# Designing a minibinder against ribosomal protein uL18

The target is the bacterial large ribosomal subunit protein uL18.

Target sequence: MAKSYTREARIRRHKRVRQKISGSGGRPRLCIFRSLNHIYAQVIDDEKGQTLVAASTLDADIKKETKKNKTGEAELVGTMLAKRAAAKKISQVAFDRGGFKYQGRVKALAEAARKGGLKF

Starting binder: QKYSKFAKLLLIALRDALKDYKAAGGKSKKEKRQMLRQIRTNIRVEGRKNPDVRKKLLEIKKEVEQ

This is the structural model for those sequences.
Amino acid sequence: MAKSYTREARIRRHKRVRQKISGSGGRPRLCIFRSLNHIYAQVIDDEKGQTLVAASTLDADIKKETKKNKTGEAELVGTMLAKRAAAKKISQVAFDRGGFKYQGRVKALAEAARKGGLKF
Amino acid sequence: QKYSKFAKLLLIALRDALKDYKAAGGKSKKEKRQMLRQIRTNIRVEGRKNPDVRKKLLEIKKEVEQ
Repeated sequence: MAKSYTREARIRRHKRVRQKISGSGGRPRLCIFRSLNHIYAQVIDDEKGQTLVAASTLDADIKKETKKNKTGEAELVGTMLAKRAAAKKISQVAFDRGGFKYQGRVKALAEAARKGGLKF
Repeated sequence: QKYSKFAKLLLIALRDALKDYKAAGGKSKKEKRQMLRQIRTNIRVEGRKNPDVRKKLLEIKKEVEQ
């Protein structure tokens, strides 16, 4: 039966475009997670199923610089993530907000990571 | 040695988020989904090669789903 054909065709076209935009399988995913007091970012190779680099407000290096507010801390996490990614020769990532809005600490982290050289 | 530094800090972050969720009344479907998304990802990524990390992630998952 060819029912739902239009919906299935839309889904297939959408998947192809996303794959094309994100590039072939070597573009790892930058995933965000936050709680009230912390933000965590992880760069994941989904094909190998492994974390390539990560950074968070739980890192000792970030805690050492914690005269800043939560937004300032998120900026430091983004900068640290970009530095760690560069050390592993990771330059391009696909950004995954993890269900969080692009604002506040999430935006601060992402913009600092871009400023640090990550492309997304 | 048993599991990576990423996994240790991830588990701390998830438990902190669970504490926040419960303290706020455990009613936010959005917060629940955000935690579950992170948990499911990391069962596959950090938990696949490390049974201790997988076990702790499943424990947190149960607490979130209660």

Every structure and every effect on binding described here is a computed prediction, with nothing measured at the bench.

## The binder's first helix and the target's strands

The binder's Ala13 rests on target Phe33, and its Asp16 hydrogen-bonds to target Ser35. What happens to binding if we go with Ala13Met and Asp16Glu?

It is predicted to improve, and this becomes the running best, the design on which we make the next swaps. Met13 reaches across target Phe33, His38, Ile39, Tyr40 and Leu58, while Glu16 gives up the hydrogen bond and only grazes His38. Binder Asp20 also loses a bond to the backbone of target Leu36. Methionine's broader packing probably outweighs these losses, though the swaps come as a pair.

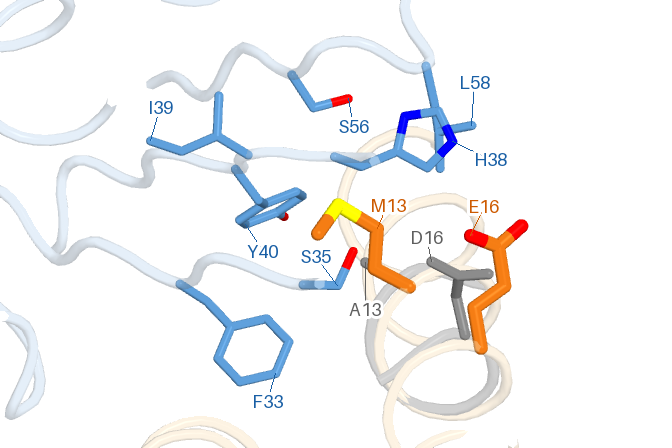
Ala13Met and Asp16Glu near target Phe33, Ser35, His38 and Tyr40, with old side chains gray, new ones orange and target residues blue. Throughout, dashed lines are the polar contacts of just the one model drawn; the text follows the consensus of the predictions, so the two can differ.

On the second helix, binder Gln34 lies against target Gly99 and Phe100, hydrogen-bonding to the glycine's backbone. Does the Gln34Arg variant bind less well than the running best?

No, it is predicted to bind about as well, and Gln34 stays. Arginine keeps both the bond and the packing, apparently enough even with the like-charged target Arg34 nearby.

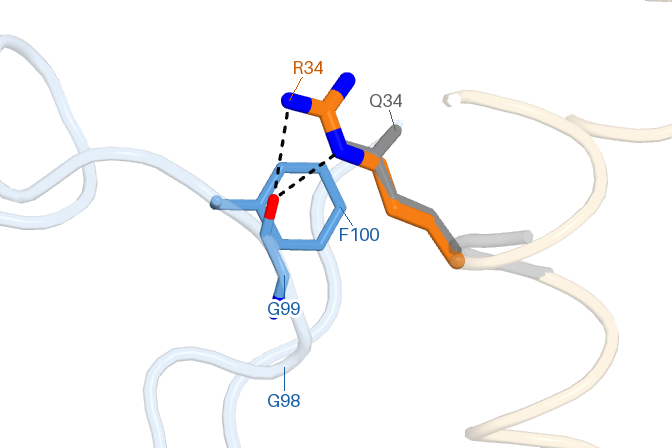
Gln34Arg beside target Gly98, Gly99 and Phe100.

Binder Phe6 sits on target Thr51 and Ala54, its backbone hydrogen-bonded to target Tyr40, while binder Leu57, on the third helix, has no lasting contact. Is binding preserved with Phe6Glu and Leu57Ile?

No, predicted binding falls sharply, and we drop both. The variant has no reliable modelled placement, so there are no new contacts to read. A likely culprit is the charged glutamate, which would be costly to bury where the ring sat.

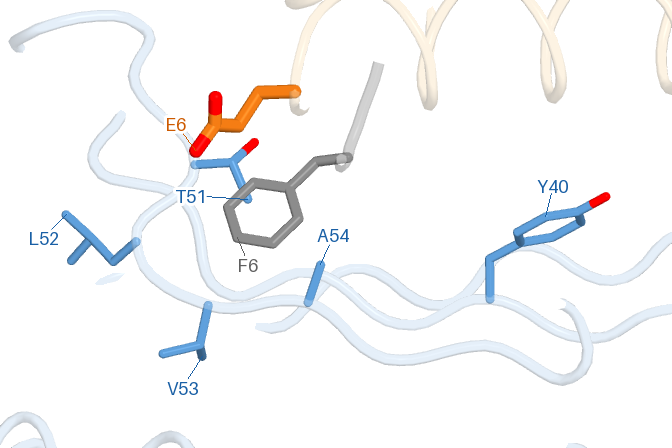
The site of Phe6Glu, with target Tyr40, Thr51 and Ala54.

## Around target Phe33, Tyr40 and their neighbors

Binder Gln38 touches target Phe33 and hydrogen-bonds to target Gln42. Is Gln38Phe a neutral change as far as binding goes?

No, it is predicted to be beneficial, and we carry it forward. The bond is gone, but the new ring meets both Phe33 and Tyr40 of the target. Packing against this aromatic pair seems to be worth more than the polar contact.

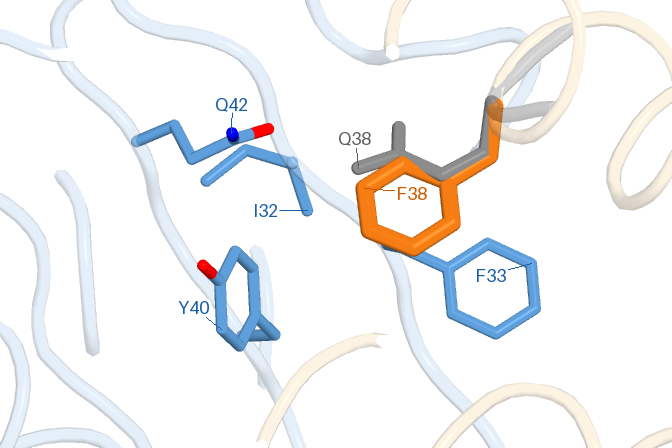
Gln38Phe with target Phe33, Tyr40 and Gln42.

Consider Asp20Met, where the binder's aspartate leans on Leu36 in a target loop. Does it raise, lower or preserve binding?

It lowers predicted binding greatly, so Asp20 stays. Methionine still touches Leu36, while farther away binder Val45 loses target Thr51. These contacts hardly explain so large a drop.

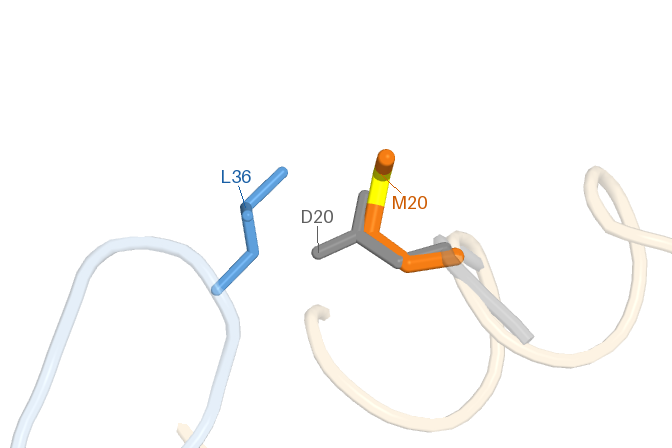
Asp20Met next to target Leu36.

Binder Val45 nestles against target Ile44, Gly49, Gln50 and Thr51. What happens to binding with Val45His?

It gets weaker in the prediction, and we keep valine. Histidine gains a hydrogen bond to target Asp46 but loses Thr51, and binder Leu14 comes off target Phe33. A compact side chain probably fits this patch better.

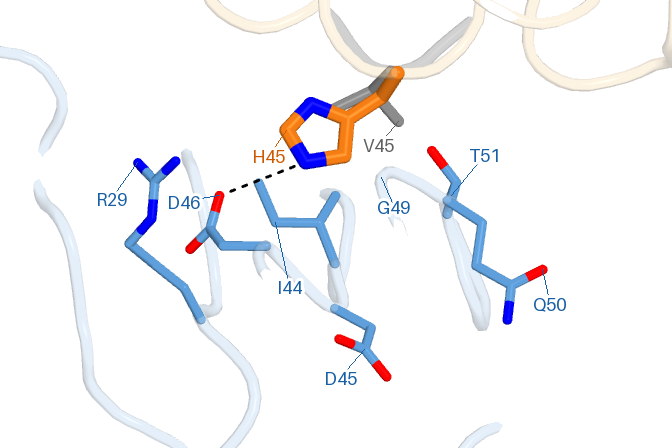
Val45His among target Ile44, Asp46, Gly49, Gln50 and Thr51.

The binder's Leu9 touches target Leu58, and its Leu10 touches target Tyr40. Does a variant with Leu9Ile and Leu10Ile bind less well than the running best?

No, it is predicted to bind better, and it takes over as the running best. Both contacts survive and Ile9 now reaches Tyr40 too, although binder Phe6 loses its backbone bond to that tyrosine. Isoleucine branches closer to the backbone, which may give a snugger fit around the ring, but this step cannot separate the two swaps.

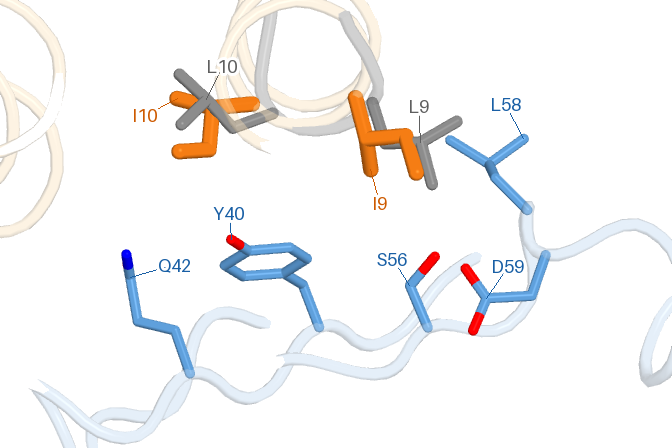
Leu9Ile and Leu10Ile near target Tyr40 and Leu58.

Binder Arg37 forms a salt bridge with target Asp96 and touches target Gly98, while binder Phe38 spans the aromatic pair. Is binding preserved with Arg37Trp and Phe38Ile?

No, it is predicted to be reduced, and neither is kept. Trp37 lies against Asp96 and Gly98 but has no charge to pair, and Ile38 reaches target Phe33 without Tyr40. Either loss could account for the result.

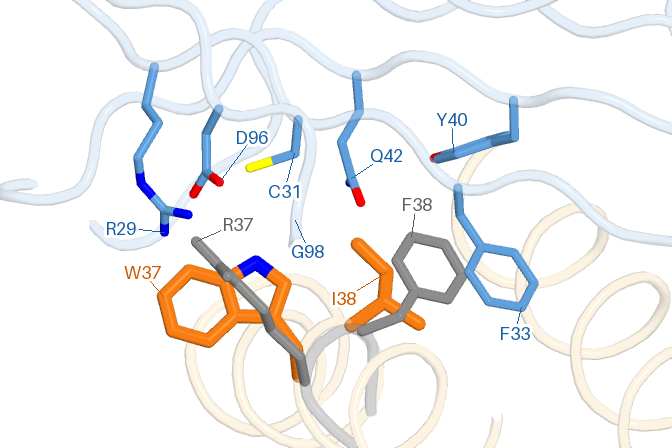
Arg37Trp and Phe38Ile with target Phe33, Tyr40, Asp96 and Gly98.

## The binder's third helix and its hydrophobic face

Binder Lys62, on the third helix, makes no sustained contact with the target. Is Lys62Arg a neutral change?

Yes, it is computed to be neutral, and the running best stands. Arginine also stays clear of the target, so little change makes sense. Binder Leu14 loses its touch on target Phe33, evidently at little cost.

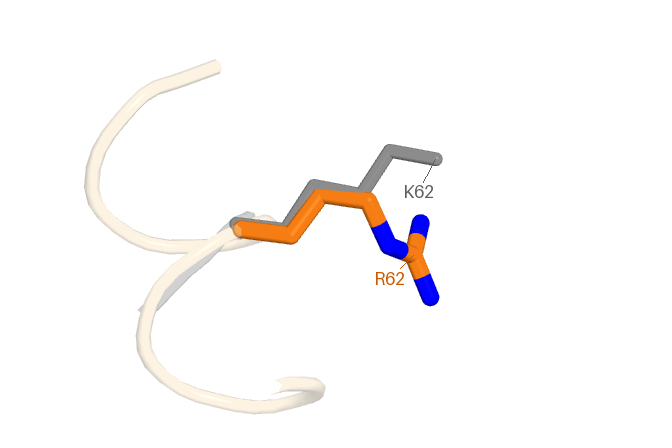
Lys62Arg, with no target residue near enough to show.

Consider Phe6Ile with Met13Ile. Binder Phe6 now covers target Thr51, Val53 and Ala54, and Met13 holds its broad patch around target Phe33 and Tyr40. Does the pair raise, lower or preserve binding?

It roughly preserves predicted binding, so we keep what we have. Ile6 lets go of target Val53 and Ile13 of target Ile39, but each retains its other partners. Both sites seem to tolerate another sizeable hydrophobic side chain.

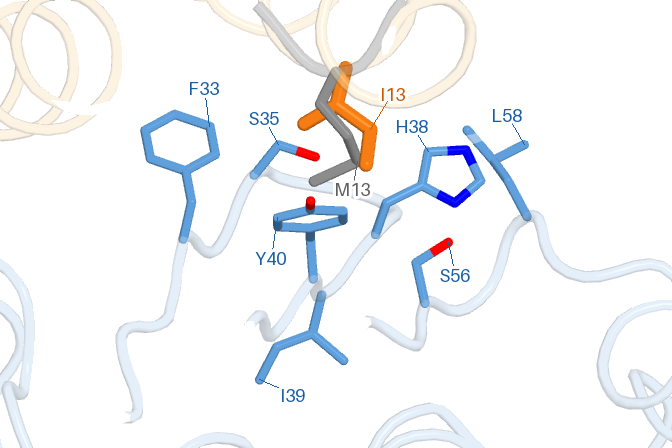
Met13Ile against target Phe33, His38, Ile39, Tyr40 and Leu58.

## Polar contacts along the binder's second helix

Binder Asn42 hydrogen-bonds to target Gln42. What happens if we go with Asn42Phe?

Predicted binding gets much weaker, and Asn42 stays. The ring touches Gln42 but cannot replace the bond. Further along, binder Val45 and Glu46 lose their packing and hydrogen bond, respectively, with target Thr51, and binder Arg48 loses its bond to target Lys48. The extra bulk may be prying this stretch of helix away.

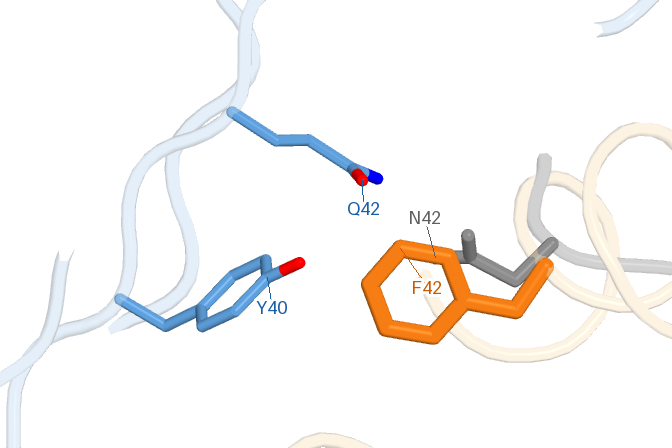
Asn42Phe beside target Tyr40 and Gln42.

Recall that binder Asp20 touches target Leu36 and binder Gln34 bonds to the backbone of target Gly99. Does a variant with Asp20Met and Gln34Asn bind less well than the running best?

Yes, less well by prediction, so we leave it. Met20 still touches Leu36, and the shorter Asn34 keeps its packing but misses the bond. Binder Glu16 gains a hydrogen bond to target Asn37, while binder Arg37 loses its salt bridge. Since Asp20Met has already done harm alone, we cannot pin this on Asn34.

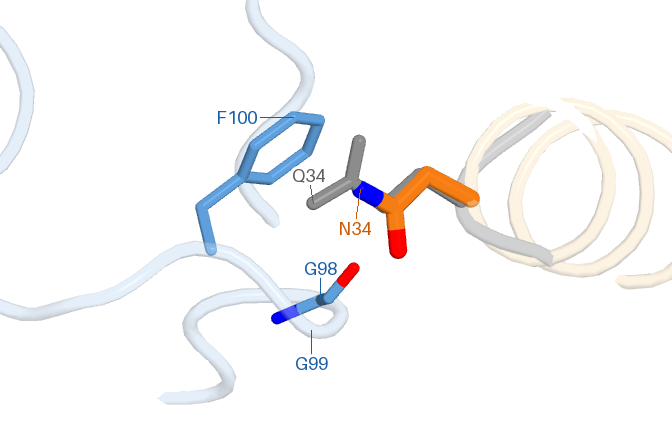
Gln34Asn near target Gly98, Gly99 and Phe100.

Binder Ile10 rests on target Tyr40, and binder Arg48 hydrogen-bonds to the backbone of target Lys48. Is binding preserved with Ile10Leu and Arg48Glu?

No, modelled binding is reduced, and both are dropped. Leu10 still meets Tyr40, but Glu48 finds no stable partner and binder Val45 slips off target Thr51. Glutamate cannot donate a hydrogen bond as arginine does, a plausible cause, though the return to leucine may contribute.

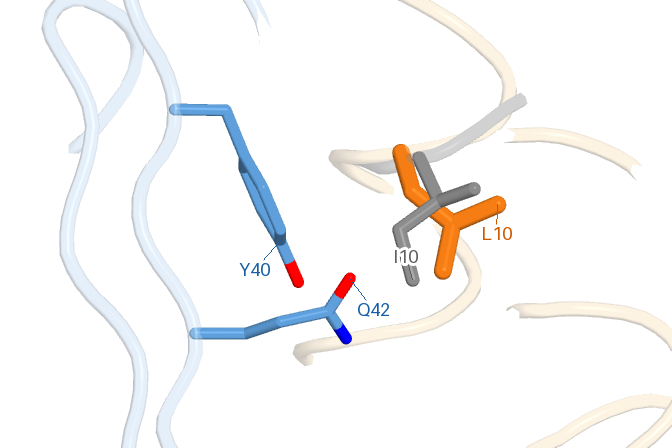
Ile10Leu with target Tyr40 and Gln42.

Binder Met13 spreads over the target's strands, and binder Gln34 holds the target's Gly99 loop. Is Met13Ile with Gln34Phe a neutral change?

No, it is predicted to be detrimental, and the running best stands. Ile13 again misses target Ile39, while Phe34 touches target Gly99 and Phe100 without a hydrogen bond. Suspicion falls on that missing bond, because Ile13 was tolerated in an earlier pair and the bond-preserving Gln34Arg was neutral.

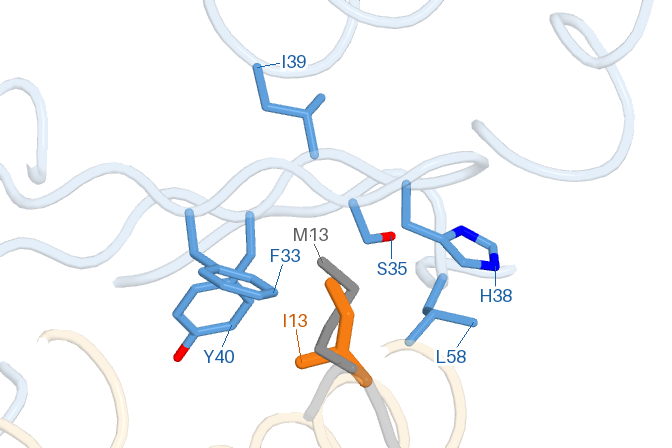
Met13Ile near target Phe33, His38, Ile39 and Tyr40.

## Packing against the target's aromatic pair

Consider Phe38Trp, which enlarges the binder ring lying on target Phe33 and Tyr40. Does it raise, lower or preserve binding?

It preserves predicted binding, and Phe38 stays. Tryptophan keeps both aromatic partners and adds a hydrogen bond to target Gln42, and binder Arg48 gains one to the backbone of target Gly49. However, binder Ile12 comes off target Leu58 and binder Leu14 off Phe33, so gains and losses may cancel.

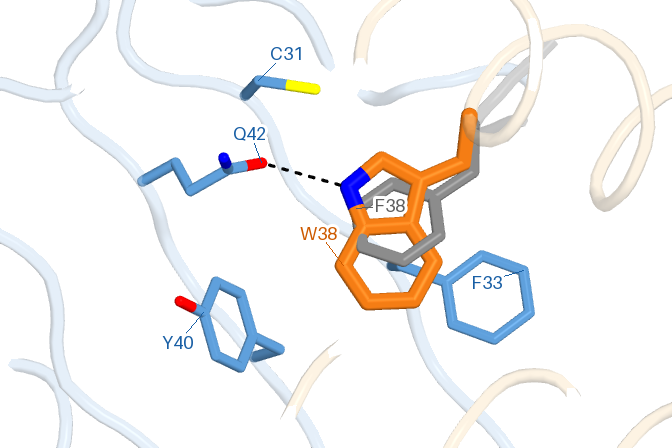
Phe38Trp against target Phe33, Tyr40 and Gln42.

Binder Glu16 only brushes target His38, whereas binder Phe38 engages both target rings. What happens if we restore the starting residues with Glu16Asp and Phe38Gln?

Binding is predicted to weaken, so neither is kept. Hydrogen bonds return from binder Asp16, Gln38 and Asp20 to target Ser35, Gln42 and the Leu36 backbone, respectively, but position 38 loses Tyr40. As the lone Gln38Phe step suggests, aromatic packing seems to matter more here.

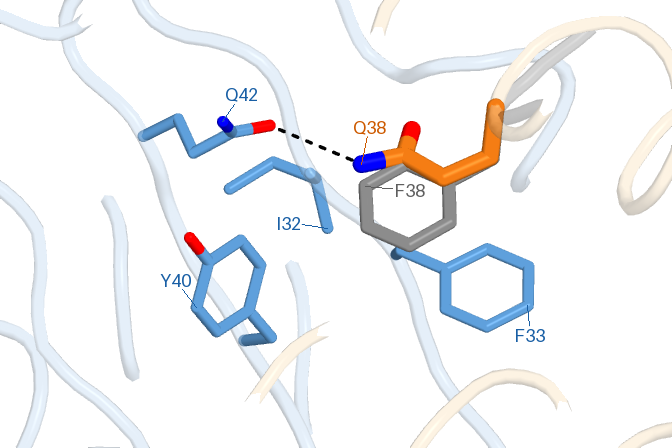
Phe38Gln beside target Phe33, Tyr40 and Gln42.

With binder Phe38 on the aromatic pair and binder Val45 on the patch around target Ile44 and Thr51, does a variant with Phe38Ile and Val45Ile bind less well than the running best?

Yes, it is expected to bind less well, and we drop it. Ile38 again falls short of target Tyr40, and Ile45, like histidine before it, loses Thr51. One side chain may be too small and the other too large, though their shares are unknown.

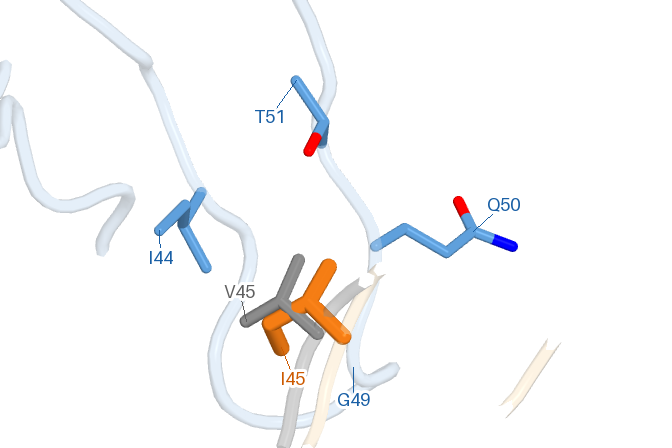
Val45Ile among target Ile44, Gly49, Gln50 and Thr51.

Binder Met13 touches target Phe33, His38, Ile39, Tyr40 and Leu58, while binder Ile43 has no regular partner on the target. Is binding preserved with Met13Ala and Ile43Leu?

No, it is predicted to be reduced, and the running best stands. Ala13 reaches only Phe33, and Leu43 remains out of contact. Lost packing at position 13 is the likelier cause, in keeping with the first step.

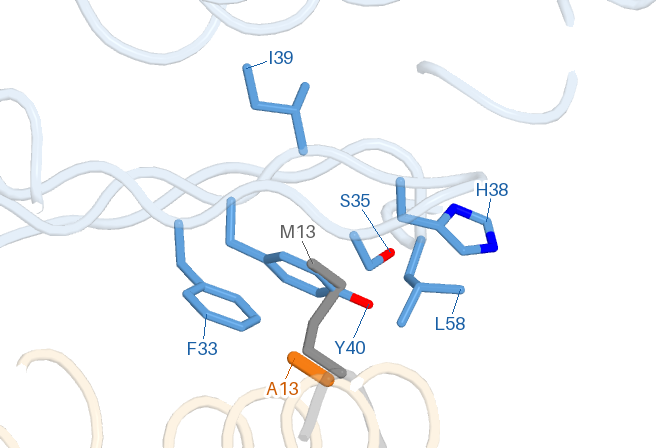
Met13Ala with target Phe33, His38, Ile39, Tyr40 and Leu58.

## The whole interface

The best design carries Leu9Ile, Leu10Ile, Ala13Met, Asp16Glu and Gln38Phe. It is predicted to bind far better than the start, with a confidently modelled interface.

Final binder: QKYSKFAKIILIMLREALKDYKAAGGKSKKEKRQMLRFIRTNIRVEGRKNPDVRKKLLEIKKEVEQ

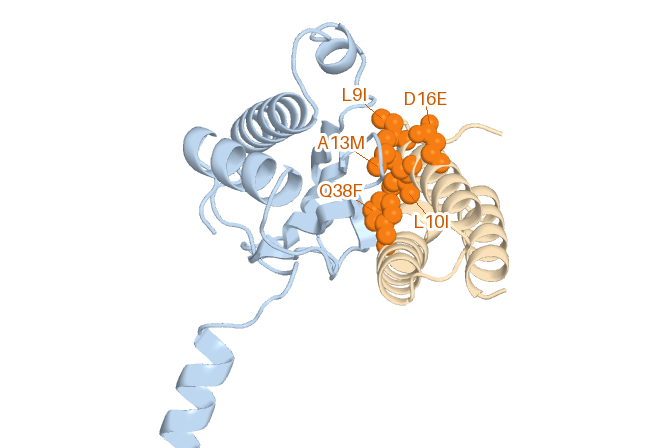
The final complex, with the target pale blue, the binder pale orange and side chains that differ from the start as orange spheres.

So what does this target want from a binder? The predictions favor hydrophobic cover over target Phe33, Tyr40 and Leu58. On the binder, that means an aromatic ring at 38, a sizeable nonpolar side chain such as methionine at 13, and the isoleucine pair at 9 and 10. Near target Thr51, they favor a hydrophobic residue at binder position 6 and a compact valine at 45.

Around that core, they favor keeping the binder's polar residues: Asp20 beside target Leu36, a hydrogen-bond donor at 34 long enough to reach target Gly99, Arg37 opposite target Asp96, Asn42 on target Gln42, and Arg48 on the backbone of target Lys48. The evidence at 6, 13, 34, 37 and 48 rests largely on paired swaps, so it is less certain.

The predictions argue most strongly against methionine at 20, phenylalanine at 42 and, probably, a negative charge at 6. They also disfavor giving up close packing at 38 or 45 in exchange for a hydrogen bond.